# Nanobody contacts on an algal ubiquitin-related modifier

The target is the ubiquitin-related modifier 1 homolog of the alga *Haematococcus lacustris*, and the binder is a 120-residue nanobody (VHH). The binding site spans a strand, a helical stretch and adjoining loops of the target.

Target sequence: MVGMGRTTGTSGSAMRLKLELSGGLELLFGNKKVHELELGQRTSDAASGSGGEWTLGDLIPWVRDNLLTERPELFTKGNTVRPGILVLLNDCDWELSGMLDSVLHDGDVVTFISTLHGG

Starting nanobody: QVQLQESGGGLVQAGGSLRLSCAASGSTSIIKATGWYRQAPGKEREQVAGIASYDVKIYADSVKGRFTISRDNDTVYLQMNSLKPEDTAVYYCAASLSGLMGEESFYDYWGQGTQVTVSS

Co-folded model of the target and the binder:
Amino acid sequence: MVGMGRTTGTSGSAMRLKLELSGGLELLFGNKKVHELELGQRTSDAASGSGGEWTLGDLIPWVRDNLLTERPELFTKGNTVRPGILVLLNDCDWELSGMLDSVLHDGDVVTFISTLHGG
Amino acid sequence: QVQLQESGGGLVQAGGSLRLSCAASGSTSIIKATGWYRQAPGKEREQVAGIASYDVKIYADSVKGRFTISRDNDTVYLQMNSLKPEDTAVYYCAASLSGLMGEESFYDYWGQGTQVTVSS
């Protein structure tokens, strides 16, 4: 039997994430400023089946593809946020945690802030 | 080309539990997100829960902690615990081919609905 027996049977694979939107960005999301997500395992990054970690680089395209009520180019450019959108991870600028490579953990708060109107 | 069939509705006392099922048939591989909606008499239809790529799940604030959405192959479930009379509604499952869940109009296929009645 392979390493599948290391699974404890707990729900430790579920990850809760809060998205916060401000600066008018909530208009792209049906005026809902807070979105609480329960993230499953990310399979696209699993090389050995040990489960993939979620990064901001995984989250942003998912948010674009699943939560927007408006055209995606108002939120993203390529696989990142559009210029003029600030990204915070637990109230810290994402540059401090690795930008798109920032790893997400249970209970994290990701904040997107539009500066389209200066503020 | 996609058909959705809800089941598992019924009458339950407050505090009880029900499990709804949404079985998809047809070209099910094109479904990118599935949601549960409900409509109580005299109220607008509202999203209850959704499940999308990578099994990311969303819940309405009114059901958070009580309802759980899950998926097994072509069937999506809604486990409803600690039911309240306010949960009384017709429950619909809906499938989005784009994967977008932000608005009701993004869902391309809808089931017939199943009645859930929670008595006090």

Residues are numbered sequentially along each chain, not by an antibody scheme. All structures and effects reported here come from computational prediction rather than measurement.

In the starting model, the nanobody's CDR2 loop lies against target Glu38, Leu39, Arg42, Trp54 and Trp62. Its CDR3 loop meets target Trp62, Asp65, Asn66 and Thr69, and its framework Lys64 forms a salt bridge with target Glu36. Each step mutates the best nanobody so far, called the incumbent, and is compared with it.

## CDR2 and the Thr69 contact

Step 1 is Tyr59→Phe in CDR2, which is predicted to make the binder hold the target less tightly. Tyr59 only grazes target Glu36 and Glu38, and the variant has no reliable docked model. The mutation removes just a hydroxyl, and such faint contacts do not explain the loss. The starting design remains the incumbent.

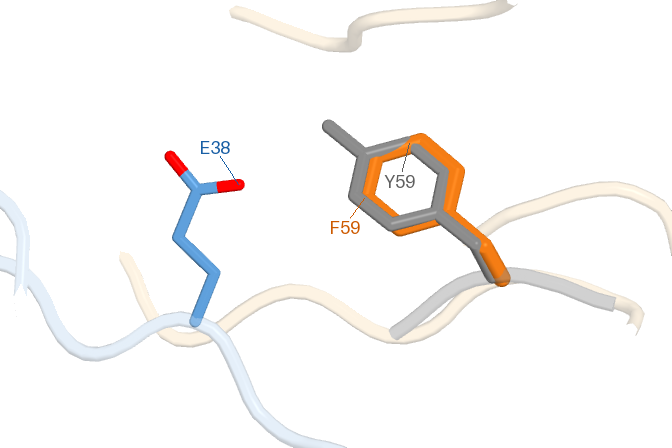
Tyr59→Phe overlaid on the earlier pose near target Glu38, with the old side chain gray, the new one orange and target residues blue, as in all close-ups. Only one of the repeated predictions is pictured each time, with dashes for its possible hydrogen bonds; the text goes by what most predictions agree on, which may be fewer bonds.

In step 2, the Phe106→Met change in CDR3 helps predicted binding. Both side chains rest against target Thr69, so the contact partner is unchanged. A flexible methionine may fit this small loop residue more comfortably than a rigid ring does. Met106 is carried forward.

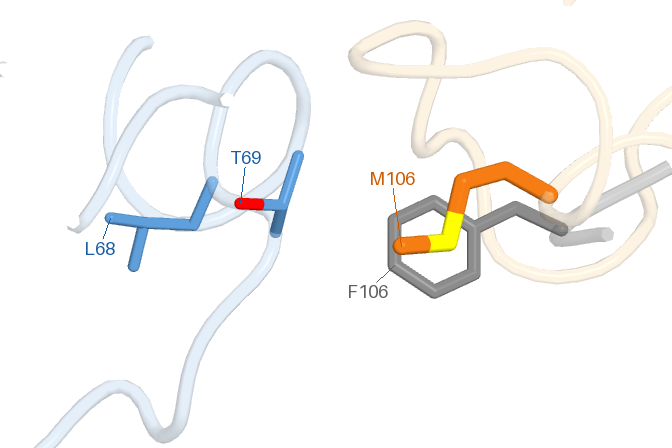
Phe106→Met beside target Leu68 and Thr69.

In step 3, Tyr54→Trp/Val56→Trp renders the binder much weaker than the incumbent in the prediction. Binder Tyr54 lies on target Arg42 and Trp54, while binder Val56 nestles among target Leu39, Trp54 and Trp62. With both replaced, no dependable pose emerges. Two indole rings may overcrowd this hydrophobic patch, though neither can be blamed individually.

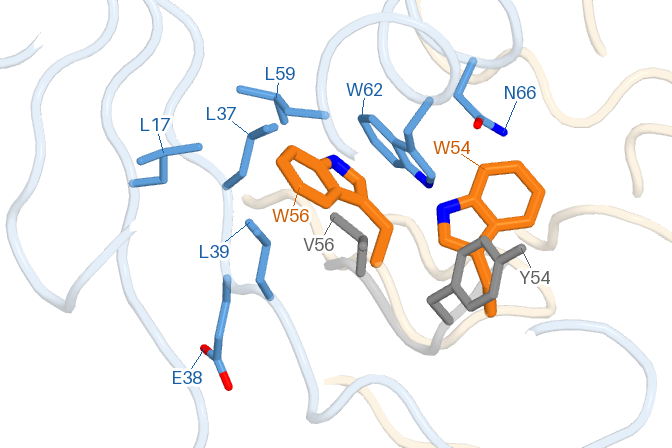
Tyr54→Trp/Val56→Trp overlaid on the earlier pose, with target residues including Leu37, Leu39 and Trp62.

## The target helix and the neighboring strand

Step 4, Leu100→Lys in CDR3, is predicted to make the binder grip far more tightly. Leucine simply packs against target Asp65 and Asn66. Lysine keeps those contacts, extends to Leu68, and hydrogen-bonds to the backbone of target Arg64, Asp65 and Leu68. Backbone carbonyls at the end of a helix often lack partners, so an amino group that reaches them plausibly accounts for the gain. Although binder Ala52 loses contact with target Trp62, this variant becomes the incumbent.

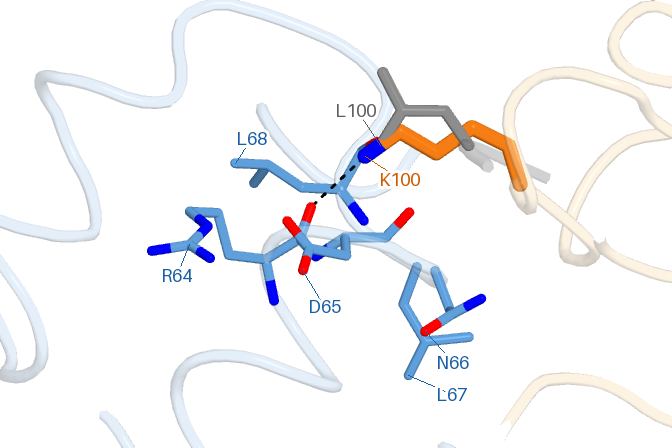
Leu100→Lys against the target segment from Arg64 to Leu68.

Next door, in step 5, the Gly99→Arg change severely hurts computed binding. Gly99 makes a backbone hydrogen bond to target Asn66, and the arginine variant cannot be placed with confidence. This close approach may leave no room for a side chain, or may need a backbone shape that favors glycine.

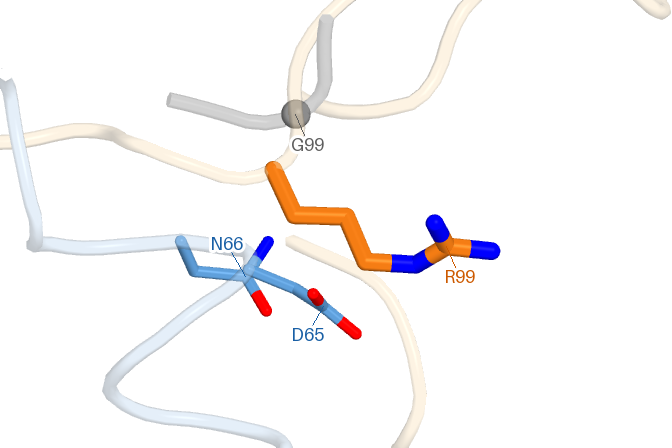
Gly99→Arg overlaid on the earlier pose near target Asp65 and Asn66.

Step 6, Ile58→Val in CDR2, leaves predicted affinity about equal to the incumbent's. Either residue merely brushes target Glu36 and Leu37, so the extra carbon of isoleucine seems to contribute little. The incumbent keeps Ile58.

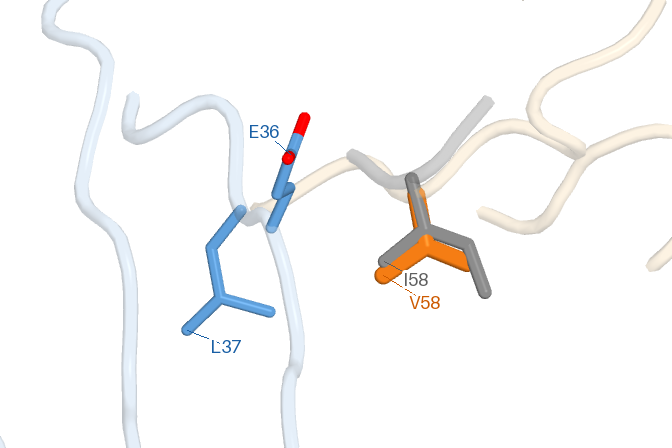
Ile58→Val beside target Glu36 and Leu37.

In step 7, Gly99→Tyr is expected to loosen the binder's hold greatly. The model no longer settles on a pose, leaving no evidence that the backbone bond to target Asn66 survives. An aromatic ring fares as poorly as arginine, which suggests a problem of space or backbone geometry more than charge.

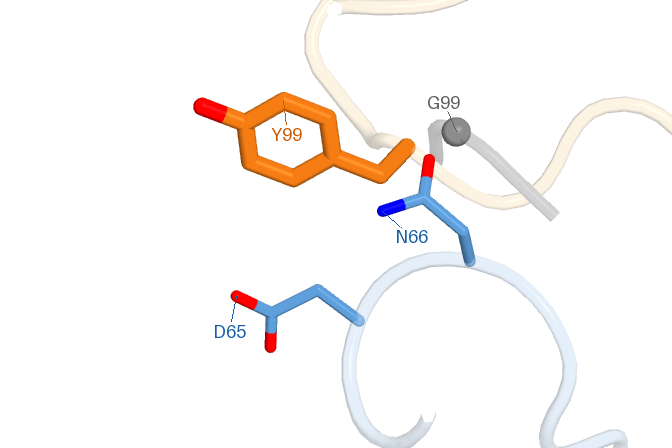
Gly99→Tyr near target Asp65 and Asn66.

## Around target Trp54, Trp62 and Asn66

In step 8, the Tyr54→Asn change hurts predicted binding. Asparagine trades the ring's packing on target Arg42 and Trp54 for a hydrogen bond to target Trp62. Binder Ser53 loses its hydrogen bonds to Trp62, and binder Val56 leaves target Leu37.

Other contacts appear: binder Ala52 meets target Trp62, Ile58 meets target Leu37, and Tyr59 pairs its backbone with target Glu36. These apparently do not make up for the lost packing and bonds, and Tyr54 stays.

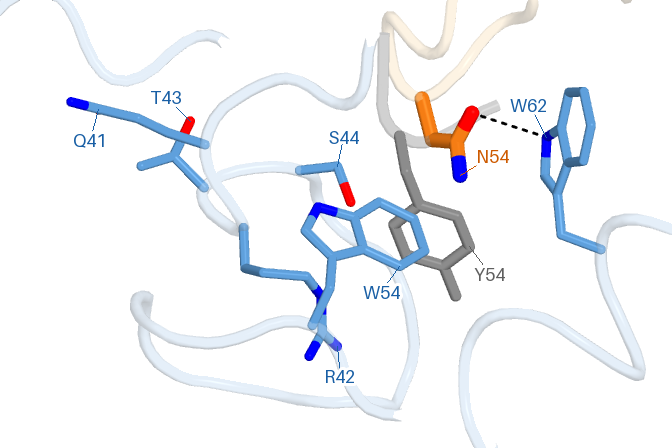
Tyr54→Asn among target Gln41 to Ser44, Trp54 and Trp62.

Step 9, Tyr54→Ile, renders the modelled interaction far weaker than the incumbent's. No trustworthy pose replaces the one in which tyrosine covers target Arg42 and Trp54. Hydrophobicity alone thus seems insufficient here. Isoleucine branches next to the backbone and may have the wrong shape or reach.

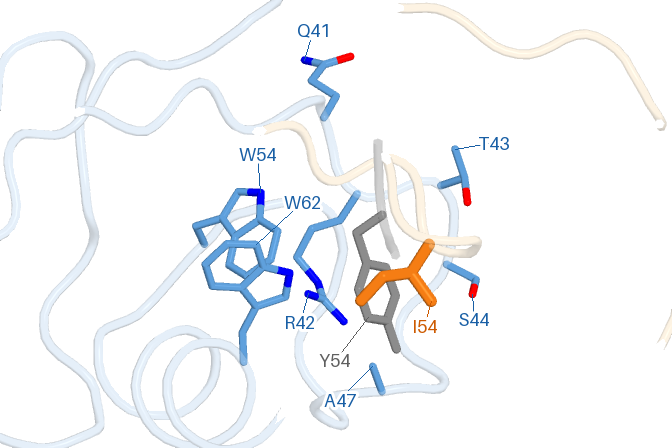
Tyr54→Ile with target residues including Arg42, Trp54 and Trp62.

In step 10, Gly99→Gln is predicted to make the binder attach far less tightly. Again the docking becomes uncertain when the glycine bonded to target Asn66 is replaced. Charged, aromatic and neutral polar side chains now share this result, consistent with a need for glycine, although all three are fairly large.

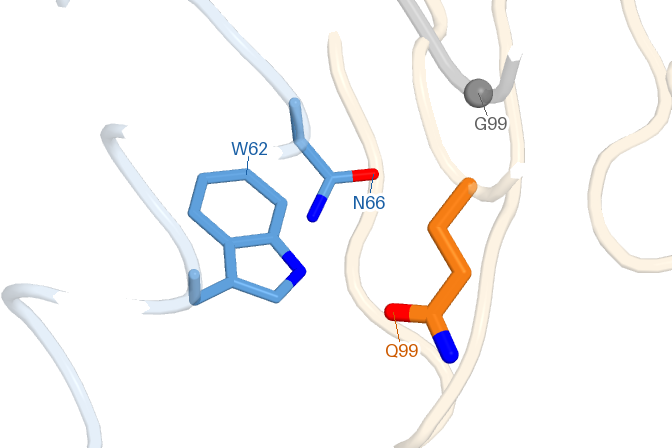
Gly99→Gln near target Trp62 and Asn66.

In step 11, the Ser53→Trp change in CDR2 sharply hurts expected binding. In the incumbent, Ser53 hydrogen-bonds to target Trp62 and Asn66, with a backbone bond to Trp62 as well. The variant yields no credible pose. Tryptophan removes the hydroxyl and probably crowds a spot suited to a small polar group.

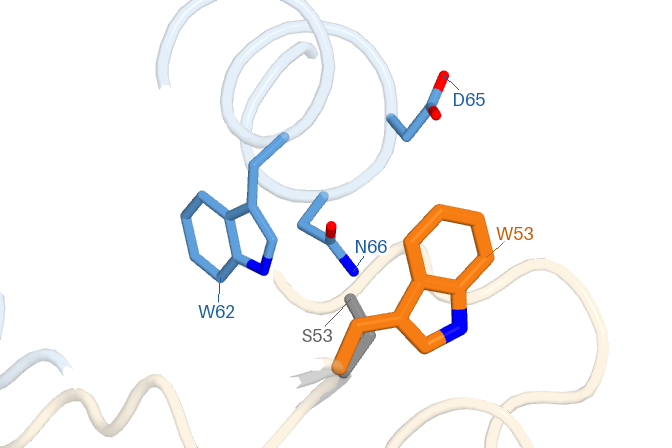
Ser53→Trp near target Trp62, Asp65 and Asn66.

Step 12, Val56→Pro, leaves the binder much less potent in the prediction. Val56 now sits in a hydrophobic cluster of target Leu37, Leu39, Trp54 and Trp62, and the proline variant has no well-defined placement. Proline could both fill this cluster poorly and distort the backbone just before binder Lys57, which pairs with the target strand.

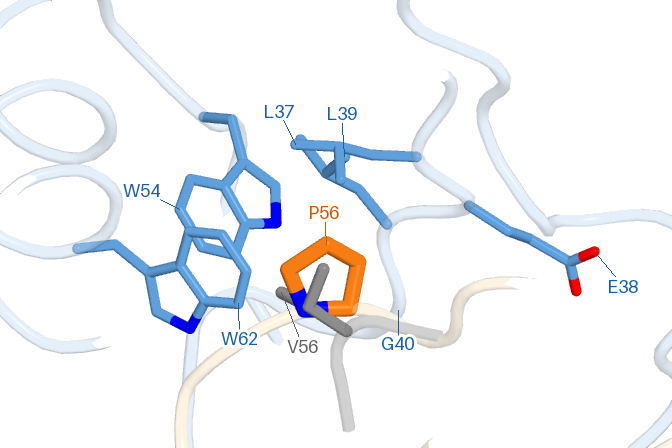
Val56→Pro overlaid on the earlier pose among target Leu37 to Gly40, Trp54 and Trp62.

## CDR2 along the target strand and tryptophans

In step 13, Tyr54→Ser/Lys57→Asn is computed to weaken the binder's grip greatly. Ser54 hydrogen-bonds to target Trp62 instead of packing on target Arg42 and Trp54. Asn57 retains the backbone pairing with target Glu38, but a hydrogen bond replaces lysine's packing on that acidic residue.

The pose shifts, and binder Asp55 pairs its backbone with target Gly40. As in step 8, binder Ala52 and Ile58 gain packing, while Ser53 loses its bonds to target Trp62 and Val56 leaves target Leu37. The resemblance hints that a small polar residue at binder position 54 rearranges the loop, but the two mutations are not separated.

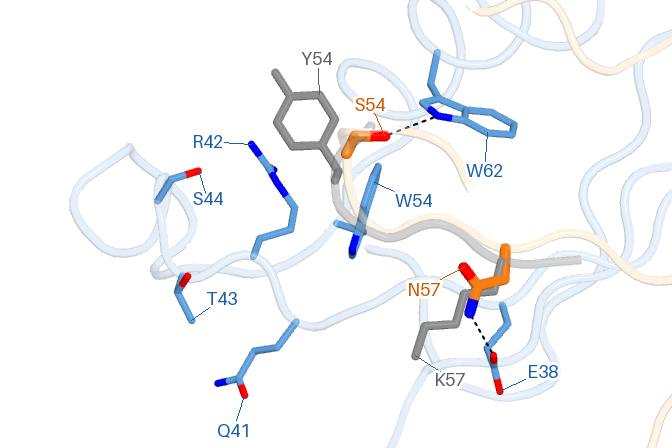
Tyr54→Ser/Lys57→Asn with target residues including Glu38, Arg42, Trp54 and Trp62.

In step 14, the Ser53→Ile/Val56→Ile change badly hurts predicted binding. Ile53 keeps the backbone bond to target Trp62 but cannot make serine's side-chain bonds. Ile56 still touches target Leu39, Trp54 and Trp62, though no longer Leu37. Binder Tyr54 loses target Arg42, while binder Ala52 and Ile58 pick up target Trp62 and Leu37, respectively. The lost hydroxyl, the added bulk or both may be responsible.

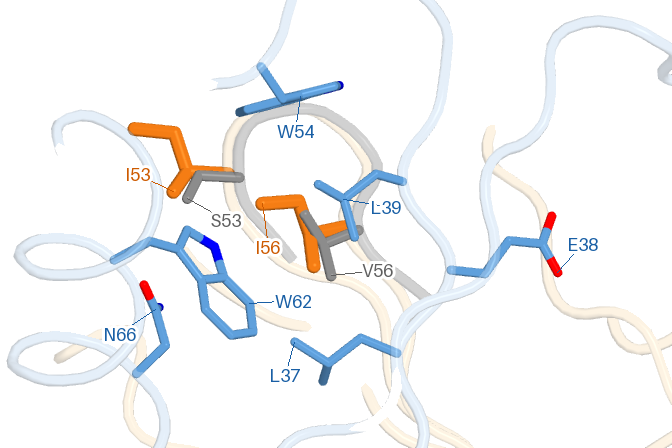
Ser53→Ile/Val56→Ile with target Leu37 to Leu39, Trp54, Trp62 and Asn66.

Step 15, Tyr54→Met, leaves the binder about as potent as the incumbent in the model. Methionine keeps the packing on target Trp54 but drops Arg42, and binder Ala52 regains target Trp62. A ring therefore appears dispensable if a long nonpolar side chain still reaches the target's Trp54. The incumbent is unchanged.

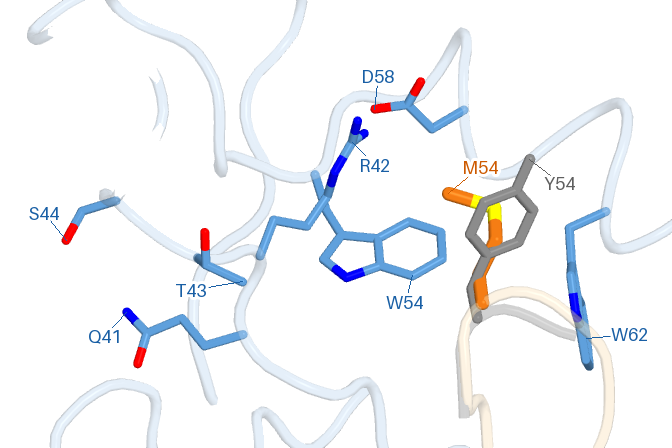
Tyr54→Met with target residues including Arg42, Trp54, Asp58 and Trp62.

In step 16, Tyr54→Phe is predicted to let the binder hold on much as before. Phenylalanine preserves the packing on target Arg42 and Trp54 and also touches Asp45 and Trp62. The tyrosine hydroxyl seems unnecessary, and the added contacts bring no clear benefit, so Tyr54 is retained.

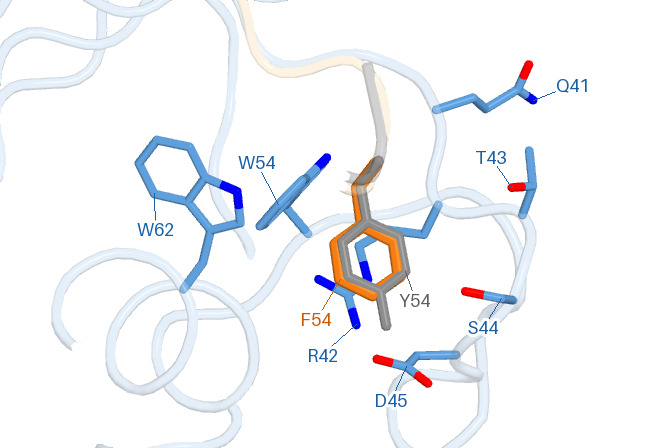
Tyr54→Phe among target Gln41 to Asp45, Trp54 and Trp62.

In step 17, the Tyr54→Thr/Lys57→Leu change greatly hurts computed binding. It removes both the ring on target Arg42 and Trp54 and the positive side chain lying on target Glu38, and no reliable pose results. Threonine is short and branched, and leucine offers an acidic neighbor no favorable charge, so either could contribute.

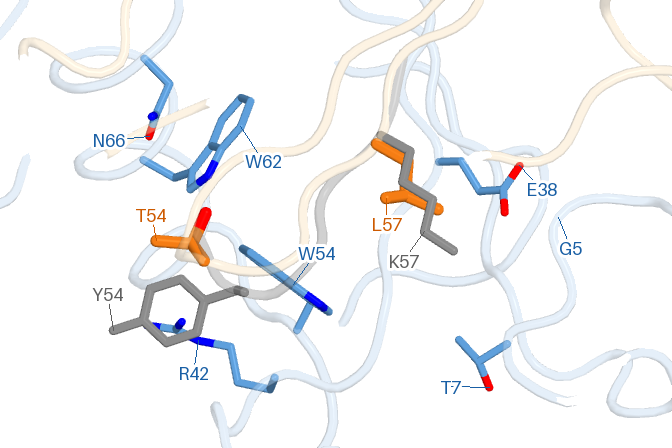
Tyr54→Thr/Lys57→Leu overlaid on the earlier pose, with target residues including Glu38, Arg42, Trp54 and Trp62.

## The middle of CDR3

Step 18, Gly102→Leu/Glu103→Leu, renders the binder more potent than the incumbent in the prediction. Gly102 hardly meets target Asn66, whereas Leu102 packs against target Phe29, His35, Leu67 and Thr69. Leu103 rests on Thr69, as the glutamate does.

Binder Lys100 loses its bond to the backbone of target Asp65, but an unfavorable approach of two acids, binder Asp61 and target Glu36, also disappears. Filling a largely nonpolar patch with Leu102 is a plausible source of the gain, although neither mutation is tested alone. Both are carried forward.

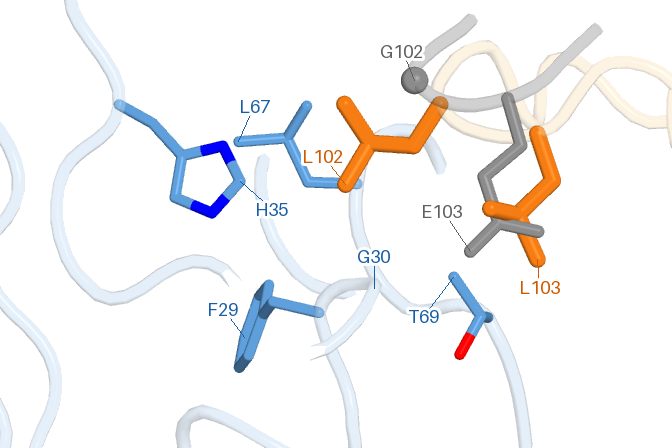
Gly102→Leu/Glu103→Leu with target Phe29, Gly30, His35, Leu67 and Thr69.

## The resulting interface

The best design overall carries Leu100→Lys/Gly102→Leu/Glu103→Leu/Phe106→Met, all in CDR3. It is predicted to bind far better than the starting nanobody, and its interface is modelled with confidence.

Final nanobody: QVQLQESGGGLVQAGGSLRLSCAASGSTSIIKATGWYRQAPGKEREQVAGIASYDVKIYADSVKGRFTISRDNDTVYLQMNSLKPEDTAVYYCAASLSGKMLLESMYDYWGQGTQVTVSS

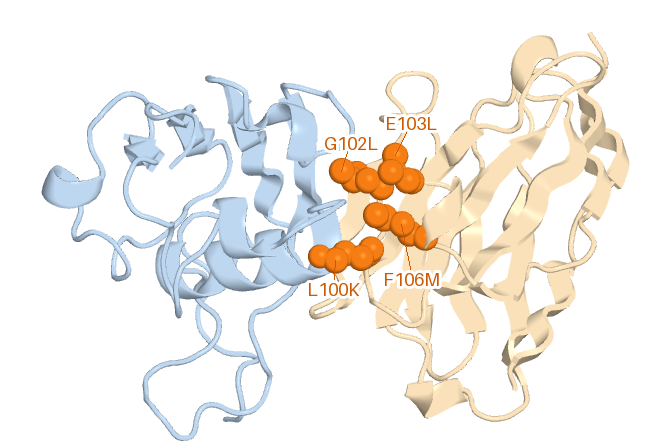
The whole final complex, with the target pale blue, the binder pale orange and side chains that differ from the start shown as orange spheres.

In CDR2, the predictions favor a small hydrogen-bonding Ser53 beside target Trp62 and a compact Val56 in the cluster of target Leu37, Leu39, Trp54 and Trp62. Binder position 54 accepts Tyr, Phe or Met, each of which reaches the target's Trp54. Binder Lys57 and framework Lys64 meet target Glu38 and Glu36, though neither is tested in isolation. Position 58 tolerates Ile or Val, while position 59 prefers Tyr to Phe for unclear reasons.

In CDR3, the predictions favor Gly99 against target Asn66 and Lys100 bonding to the backbone at the end of the helix. Binder Met101, never varied, pairs its backbone with Asn66 and packs on target Trp62 and Leu67. Nonpolar side chains complete the interface, with Leu102 reaching target Phe29, His35 and Leu67, and Leu103 and Met106 resting on target Thr69.

The models argue against large side chains at binder position 99, Trp at 53, Pro at 56, and Asn or Ile at 54. They also disfavor enlarging Val56 together with Ser53 or Tyr54, and replacing Lys57 while shrinking Tyr54.